Side-chain choices in a minibinder against bacterial cyclic pyranopterin monophosphate synthase

This site on bacterial cyclic pyranopterin monophosphate synthase poses a problem of mixed chemistry. A helix exposes hydrophobic side chains among charged ones, with a lysine- and aspartate-rich loop and a stretch of β-sheet nearby. A binder has to cover the greasy surface without stripping water from polar groups that it cannot partner.

Target sequence: MADLTHIGPDGRARMVDISAKADTEREAIATGRIRMAPETLARALSRDTKKGDPLAIAELAGIMGAKRTADLIPLCHPLPLTGLKVEITEAPEGGALRVIATARTTGKTGVEMEALTAVSAACLTLYDMLKAIDKSMVIEGIELLEKSGGASGSYRKPASA

Starting binder, 63 residues: DFEEELDEGVENPWLRSTAESLKRVYRFYLKVAKENDDDGDDEAVEERAKRRVRRHRREVLRW

Modelled complex:
Amino acid sequence: MADLTHIGPDGRARMVDISAKADTEREAIATGRIRMAPETLARALSRDTKKGDPLAIAELAGIMGAKRTADLIPLCHPLPLTGLKVEITEAPEGGALRVIATARTTGKTGVEMEALTAVSAACLTLYDMLKAIDKSMVIEGIELLEKSGGASGSYRKPASA
Amino acid sequence: DFEEELDEGVENPWLRSTAESLKRVYRFYLKVAKENDDDGDDEAVEERAKRRVRRHRREVLRW
Repeated sequence: MADLTHIGPDGRARMVDISAKADTEREAIATGRIRMAPETLARALSRDTKKGDPLAIAELAGIMGAKRTADLIPLCHPLPLTGLKVEITEAPEGGALRVIATARTTGKTGVEMEALTAVSAACLTLYDMLKAIDKSMVIEGIELLEKSGGASGSYRKPASA
Repeated sequence: DFEEELDEGVENPWLRSTAESLKRVYRFYLKVAKENDDDGDDEAVEERAKRRVRRHRREVLRW
């Protein structure tokens, strides 16, 4: 055993509990939606607006936003993300686009704020891309769906809202 | 092919969706640049679109 074992003043070896400080794989999934008029939704899903493909731009913006979470949320520290995905689809209930962001890290802190920030930035970008044709859109329902990893266990939002 | 360039180094499955979004954005930038550059230099138009997308790529693929 190299120099990782400490010998105390009484000559007894002490083992450092490295497992209590080990990084763990952590994942969070967040969602949100932006409600819009039927014609606005059809235009967004066509991926052909005057400003471009709103879904693709918003996915990129969500990724960029998540990486800047610490710049926006003063008490968050920068986290090294090991995975980040932003998916935008038509909401199952209709009348909206649904954003789902999944973030992963290996570390001692959860990534729920990064997932929530990704959703928020994607929603703001969808608003910006479509605001010329719909002034009445509503961003709503930004919430954590799941988190996992870490010693404190997992969370999953109940299915009935 | 520039779209093949966007696929290079994308071995992490989580990056594949990002690469596809970059390609869609490239196609849009190219379309807009051609519409705004009346009878201009198609090579210069294409290079501007590539430069914009490379900037995005650097930002979204650094983990």

Every structure and binding outcome here is a computed prediction, and none is measured. In the starting model, the binder meets the target through its second and third helices and its tail. Each mutant is made from the running best, initially this starting design.

The R24K mutant is predicted to be a weaker binder than the running best. Binder Arg24, in helix 2, forms a salt bridge with target Asp53 and rests against target Arg47 and Ala56. Lysine keeps the charge, yet the mutant cannot be placed reliably on the target. This suggests that arginine's reach or its flat, hydrogen-bonding guanidinium group matters too.

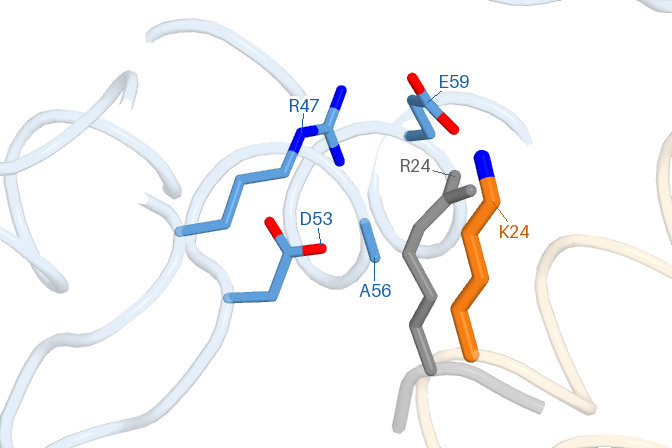
R24K beside target Arg47, Asp53, Ala56 and Glu59, with the old side chain gray, the new one orange and target residues blue. Dashes in these pictures mark polar contacts in a single prediction; the text follows the consensus of the predictions, so the two can differ.

The predicted outcome for F28Q with V60D is a large loss of binding, and the pose is uncertain. Binder Phe28, in helix 2, lies along the target loop from Lys50 to Gly52, while binder Val60, in helix 3, covers target Leu60, Ile63 and Met64. Burying aspartate on that hydrophobic patch is probably costly, but this mutant cannot separate the two mutations.

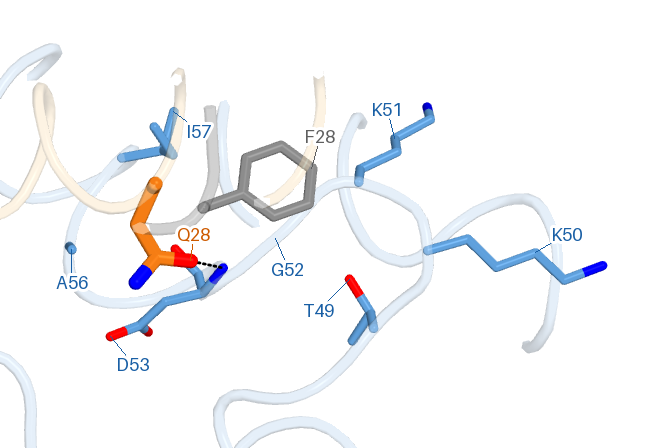
F28Q beside target Lys50, Lys51, Gly52 and Asp53.

Following L22I and E59P, the modelled complex shows severely impaired binding, with no dependable geometry. Beforehand, binder Leu22 in helix 2 touches target Leu60, and binder Glu59 in helix 3 meets target Met64, Lys67 and, through a salt bridge, Arg68. Proline removes that charge and may distort the helix, though the branched isoleucine could also contribute.

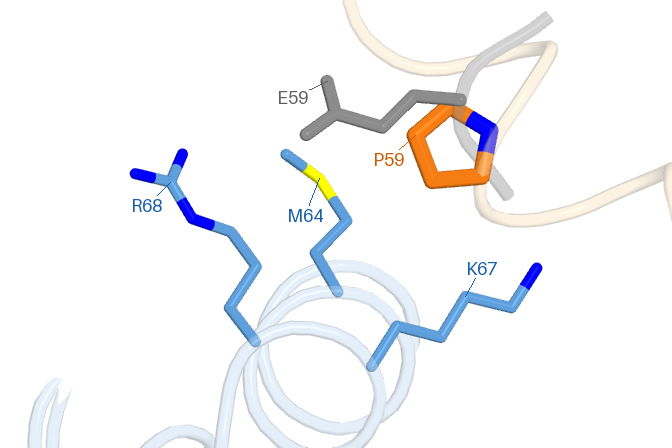
E59P near target Met64, Lys67 and Arg68.

Benchmarked against the running best, V60I ranks about equally for predicted binding. Isoleucine keeps valine's contacts with target Leu60, Ile63 and Met64 and the backbone hydrogen bond to Lys67, although binder Trp63 leaves target Gly83 and Leu84. The patch seems to accept an extra methyl group without rewarding it, and valine stays.

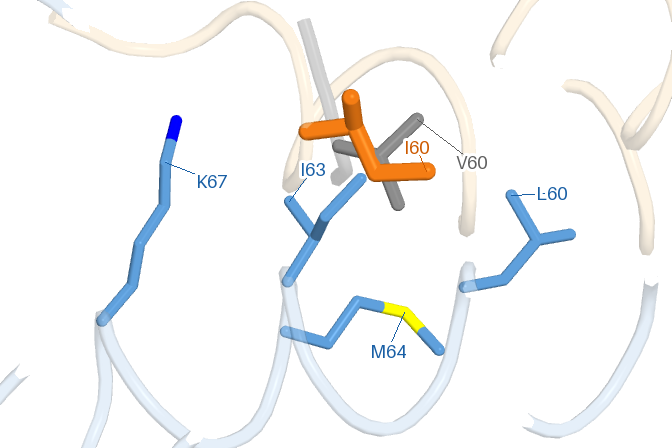
V60I among target Leu60, Ile63, Met64 and Lys67.

The mutant carrying N12L and S17D is predicted to bind neither more strongly nor more weakly. Binder Asn12, in a loop, only grazes target Thr82, and leucine finds no lasting partner. In helix 2, the new Asp17 forms a salt bridge with target Lys85 but also approaches target Glu87, so attraction and repulsion may cancel. Neither mutation is kept.

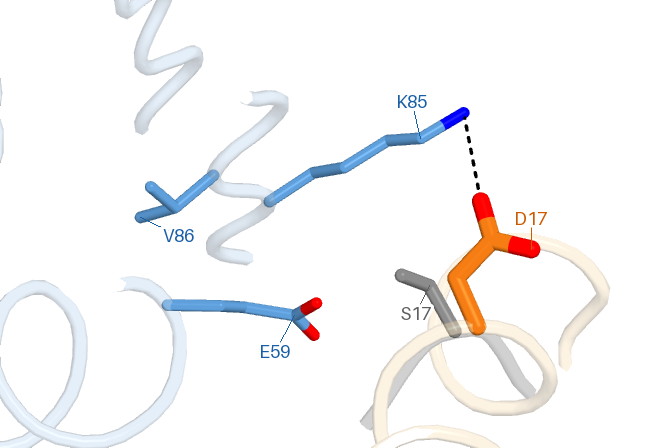
S17D near target Glu59, Lys85 and Val86.

For W14L with V60D, the computed outcome is a large loss of binding. Binder Trp14, in helix 2, spreads across target strand residues Gly83, Leu84, Lys85, Thr102 and Arg104, an area leucine is unlikely to cover. However, no trustworthy pose emerges, and V60D appears in an earlier large loss, so the cost of removing tryptophan alone is unknown.

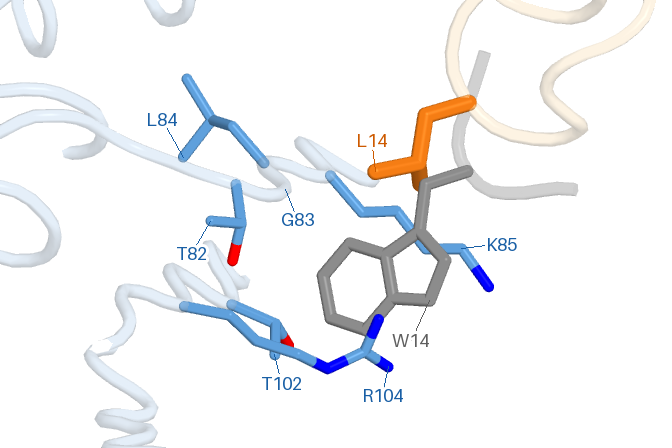
W14L over target Gly83, Leu84, Lys85, Thr102 and Arg104.

Following V60F, predicted binding is greatly impaired, and the model settles on no reliable arrangement. Phenylalanine is hydrophobic, like the valine and isoleucine that sit against target Leu60, Ile63 and Met64. The likely problem is therefore shape, with the ring too bulky for the space between the helices.

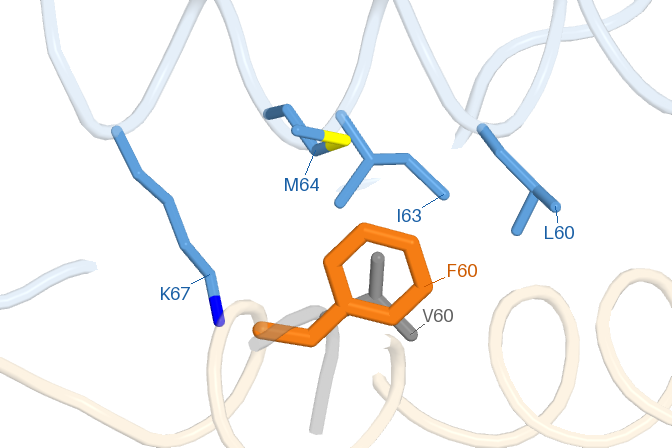
V60F among target Leu60, Ile63, Met64 and Lys67.

Against the running best, F28M ranks lower for predicted binding. A flexible hydrophobic chain replaces the ring that lies on target Lys50, Lys51 and Gly52. Methionine may lose that packing while offering the polar loop little in return, but the pose is too uncertain to tell.

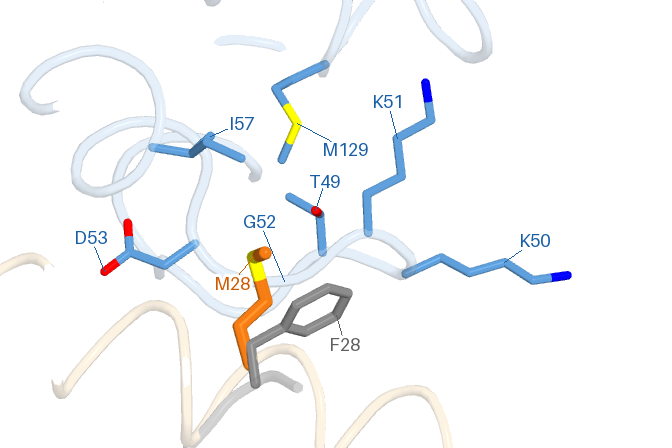
F28M beside the target loop from Thr49 to Asp53, with Ile57 and Met129.

Built from the running best, F28S is predicted to be the far stronger binder. Serine gives up the ring's packing and hydrogen-bonds to the backbone of target Asp53. Elsewhere, binder Tyr29 gains contact with target Ile57 and binder His56 with target Leu60, while binder Ser21 and Arg24 lose some packing. A small polar residue plausibly suits the loop's backbone and lets the helices settle differently. This mutant becomes the running best.

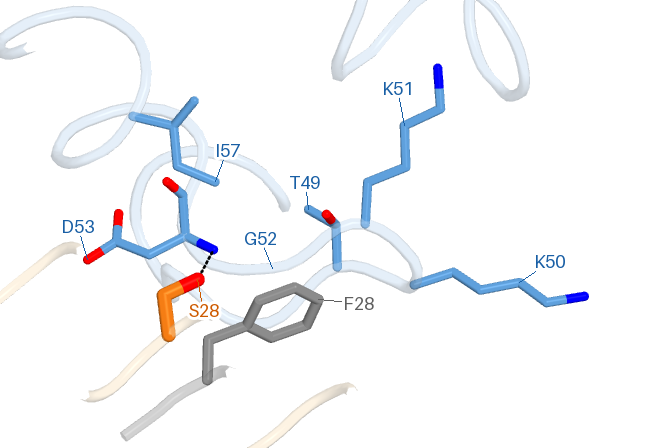
F28S beside the target loop from Thr49 to Asp53, with Ile57.

The predicted outcome for S17Q with E59Y, relative to this new running best, is a loss. Binder Gln17 leans on target Lys85, and binder Tyr59 lies across target Met64, Lys67 and Arg68. The salt bridge to Arg68 disappears, however, and binder Val60 trades target Met64 and Lys67 for Leu60. The added packing may not repay these losses, though neither mutation is tested alone.

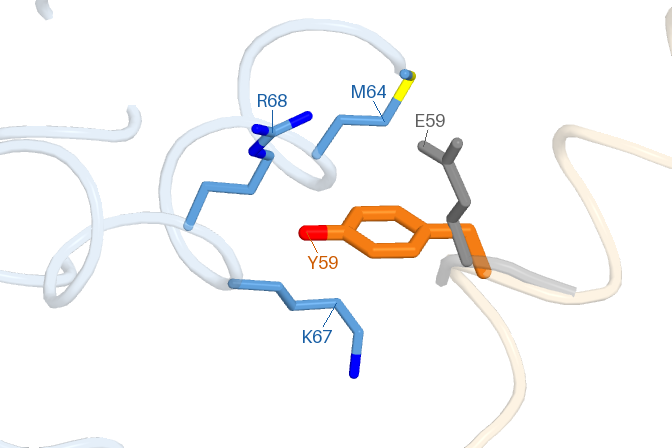
E59Y near target Met64, Lys67 and Arg68.

Following W63F, the modelled complex shows essentially unchanged binding. The binder's terminal Trp63 touches target Lys67, Pro80, Leu81 and Leu84, whereas phenylalanine holds no consistent contact. Chain ends are often mobile, which may explain why such extensive packing seems worth so little.

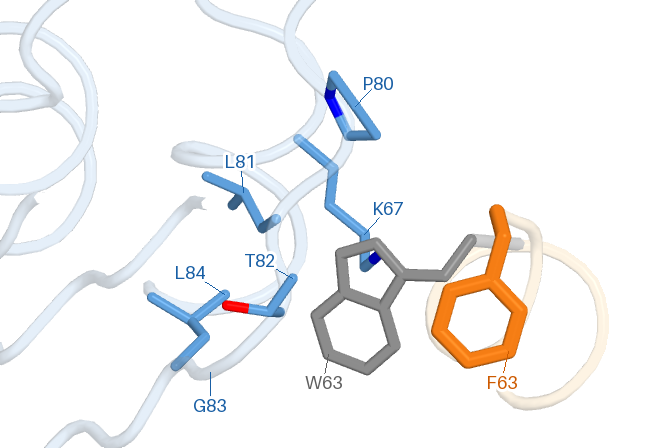
W63F near target Lys67, Pro80, Leu81 and Leu84.

Benchmarked against the running best, W63L also ranks about equally for predicted binding. Leucine only brushes target Lys67, Pro80 and Leu81, further suggesting that the terminal side chain contributes little. With no gain from either replacement, tryptophan stays.

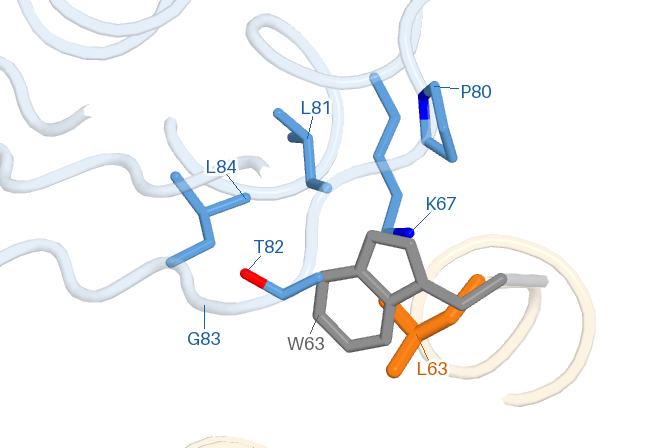
W63L near target Lys67, Pro80, Leu81 and Leu84.

The mutant combining L15Q and R62P is predicted to be the stronger binder. Binder position 15, in helix 2, has no stable target contact before or after, and proline in the tail loses Arg62's backbone hydrogen bond to target Lys67. Binder Val60 gains target Leu60 as other packing is lost, so the contacts do not readily explain the result. A more polar surface or a stiffer tail might help. Both mutations are carried forward.

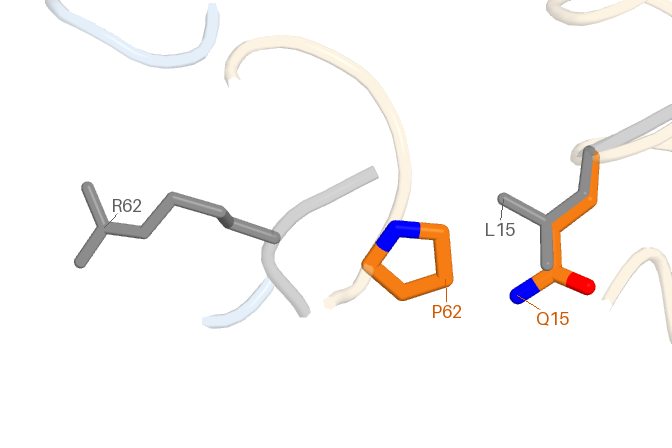
R62P and L15Q, with no target residue close enough to be drawn.

For S21L, the computed binding outcome is a gain. Binder Ser21, in helix 2, scarcely reaches target Glu59 and Ile63, whereas leucine nestles against target Ala56, Glu59 and Leu60. It probably fills an underused space over the target helix, outweighing the contacts that binder Leu22 and Val25 lose with target Leu60 and Ile57. S21L joins the running best.

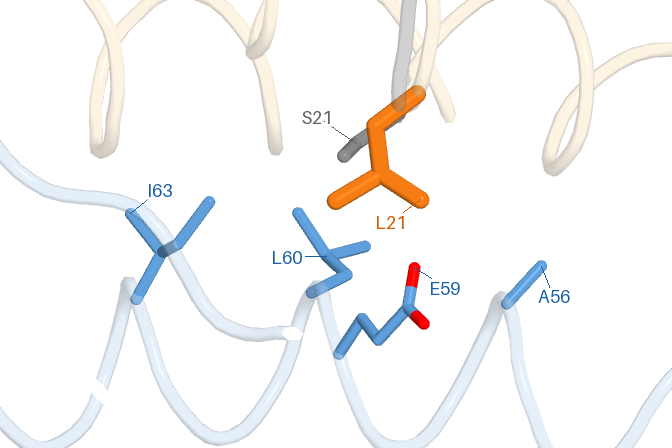
S21L facing target Ala56, Glu59, Leu60 and Ile63.

Following S28Q, the complex shows impaired predicted binding. Glutamine still hydrogen-bonds to the backbone of target Asp53 and even adds packing there, so lost contacts are not the explanation. Since serine also outranks phenylalanine and methionine, a reasonable inference is that this position favors a short side chain.

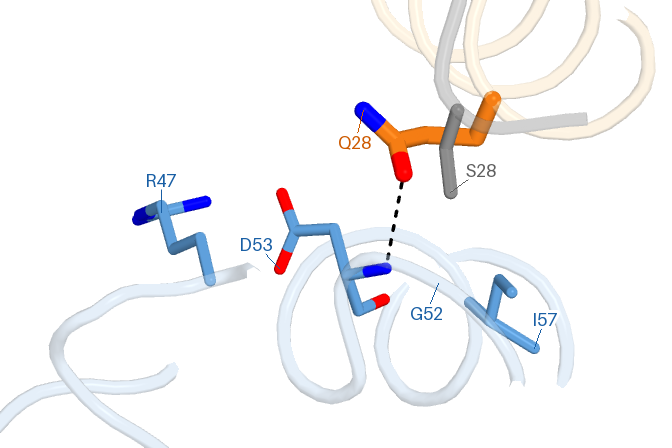
S28Q near target Arg47, Gly52, Asp53 and Ile57.

Compared with the running best, R24M with V25I ranks lower for predicted binding. Binder Arg24 by now pairs with target Glu59, and methionine forfeits that salt bridge, only skimming target Arg47, Asp53 and Ala56. Next door, isoleucine keeps valine's contacts with target Ala56 and Leu60 and adds Ile57. Losing arginine is a plausible cause, consistent with R24K, but V25I may share responsibility.

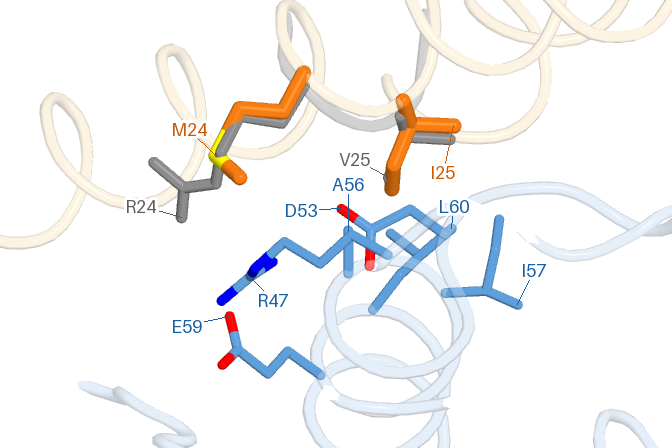
V25I and R24M near target Arg47, Asp53, Ala56, Ile57, Glu59 and Leu60.

The E59I mutant is expected to bind about as strongly as the running best. At this stage binder Glu59 rests on target Met64 without its earlier salt bridge. Isoleucine preserves that contact and adds a backbone hydrogen bond to target Lys67, so the charge appears dispensable here. The mutation is not kept.

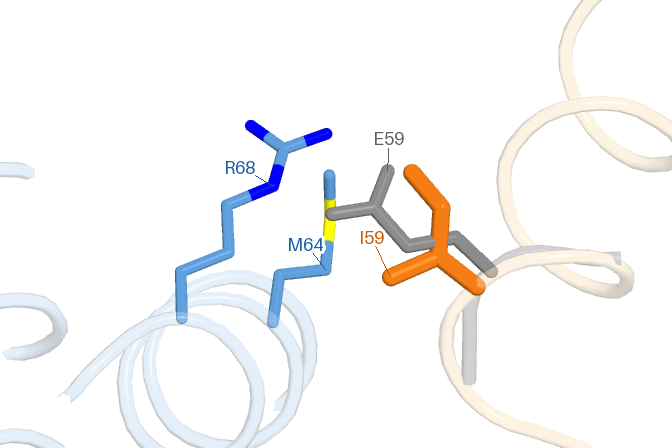
E59I near target Met64 and Arg68.

The predicted binding outcome for H56M is a loss. Histidine and methionine both reach from binder helix 3 to target Leu60, and binder Leu22 and Val25 even regain their contacts with target Leu60 and Ile57. The contacts leave this result unexplained, although histidine's rigid, polar ring may fit better.

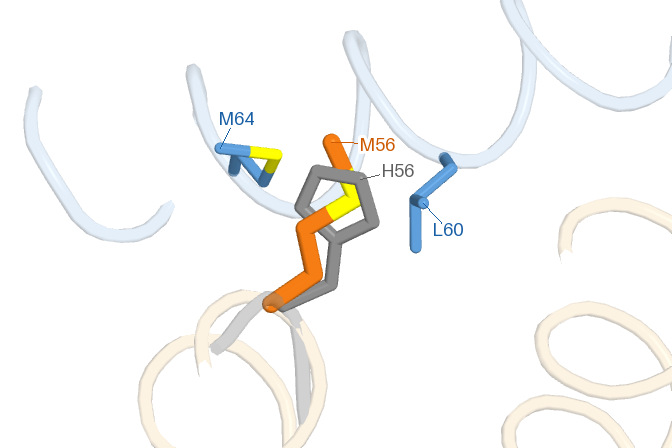
H56M beside target Leu60 and Met64.

The best design overall carries L15Q, S21L, F28S and R62P. It is predicted to bind far better than the start, and its interface is modelled with confidence.

Final sequence: DFEEELDEGVENPWQRSTAELLKRVYRSYLKVAKENDDDGDDEAVEERAKRRVRRHRREVLPW

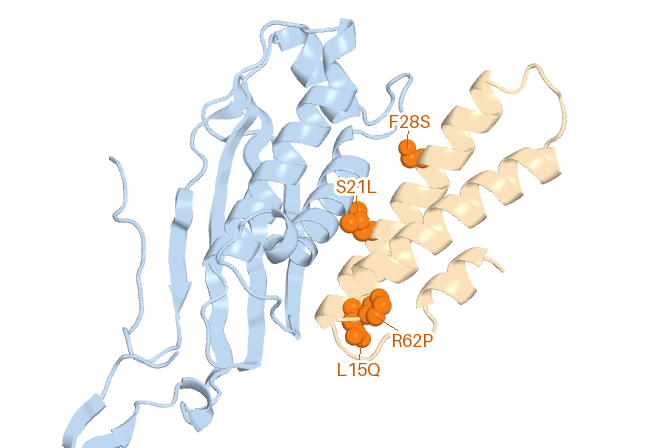
The whole final complex, with the target pale blue, the binder pale orange and the side chains that differ from the start as orange spheres.

The predictions favor a binder that meets the target's loop with a small polar residue and its helix with medium-sized hydrophobic ones. The clearest cases are binder Ser28, against the backbone of target Asp53, and binder Leu21, over target Ala56 and Leu60. They also favor valine or isoleucine at binder position 60, arginine at 24 for a salt bridge, and histidine over methionine at 56. Binder Trp14 covers the target's strands, though its contribution is never isolated, and binder Gln15 and Pro62 are supported only as a pair. Binder position 63 tolerates smaller hydrophobic residues, and 59 tolerates isoleucine.

On the binder, the predictions disfavor longer side chains at 28, phenylalanine at 60 and lysine at 24. Aspartate at 60 and proline or tyrosine at 59 also look risky, on the weaker evidence of paired mutations. Extra contacts alone do not reliably improve predicted binding, which seems to depend more on matching each side chain's size and polarity to the surface it faces.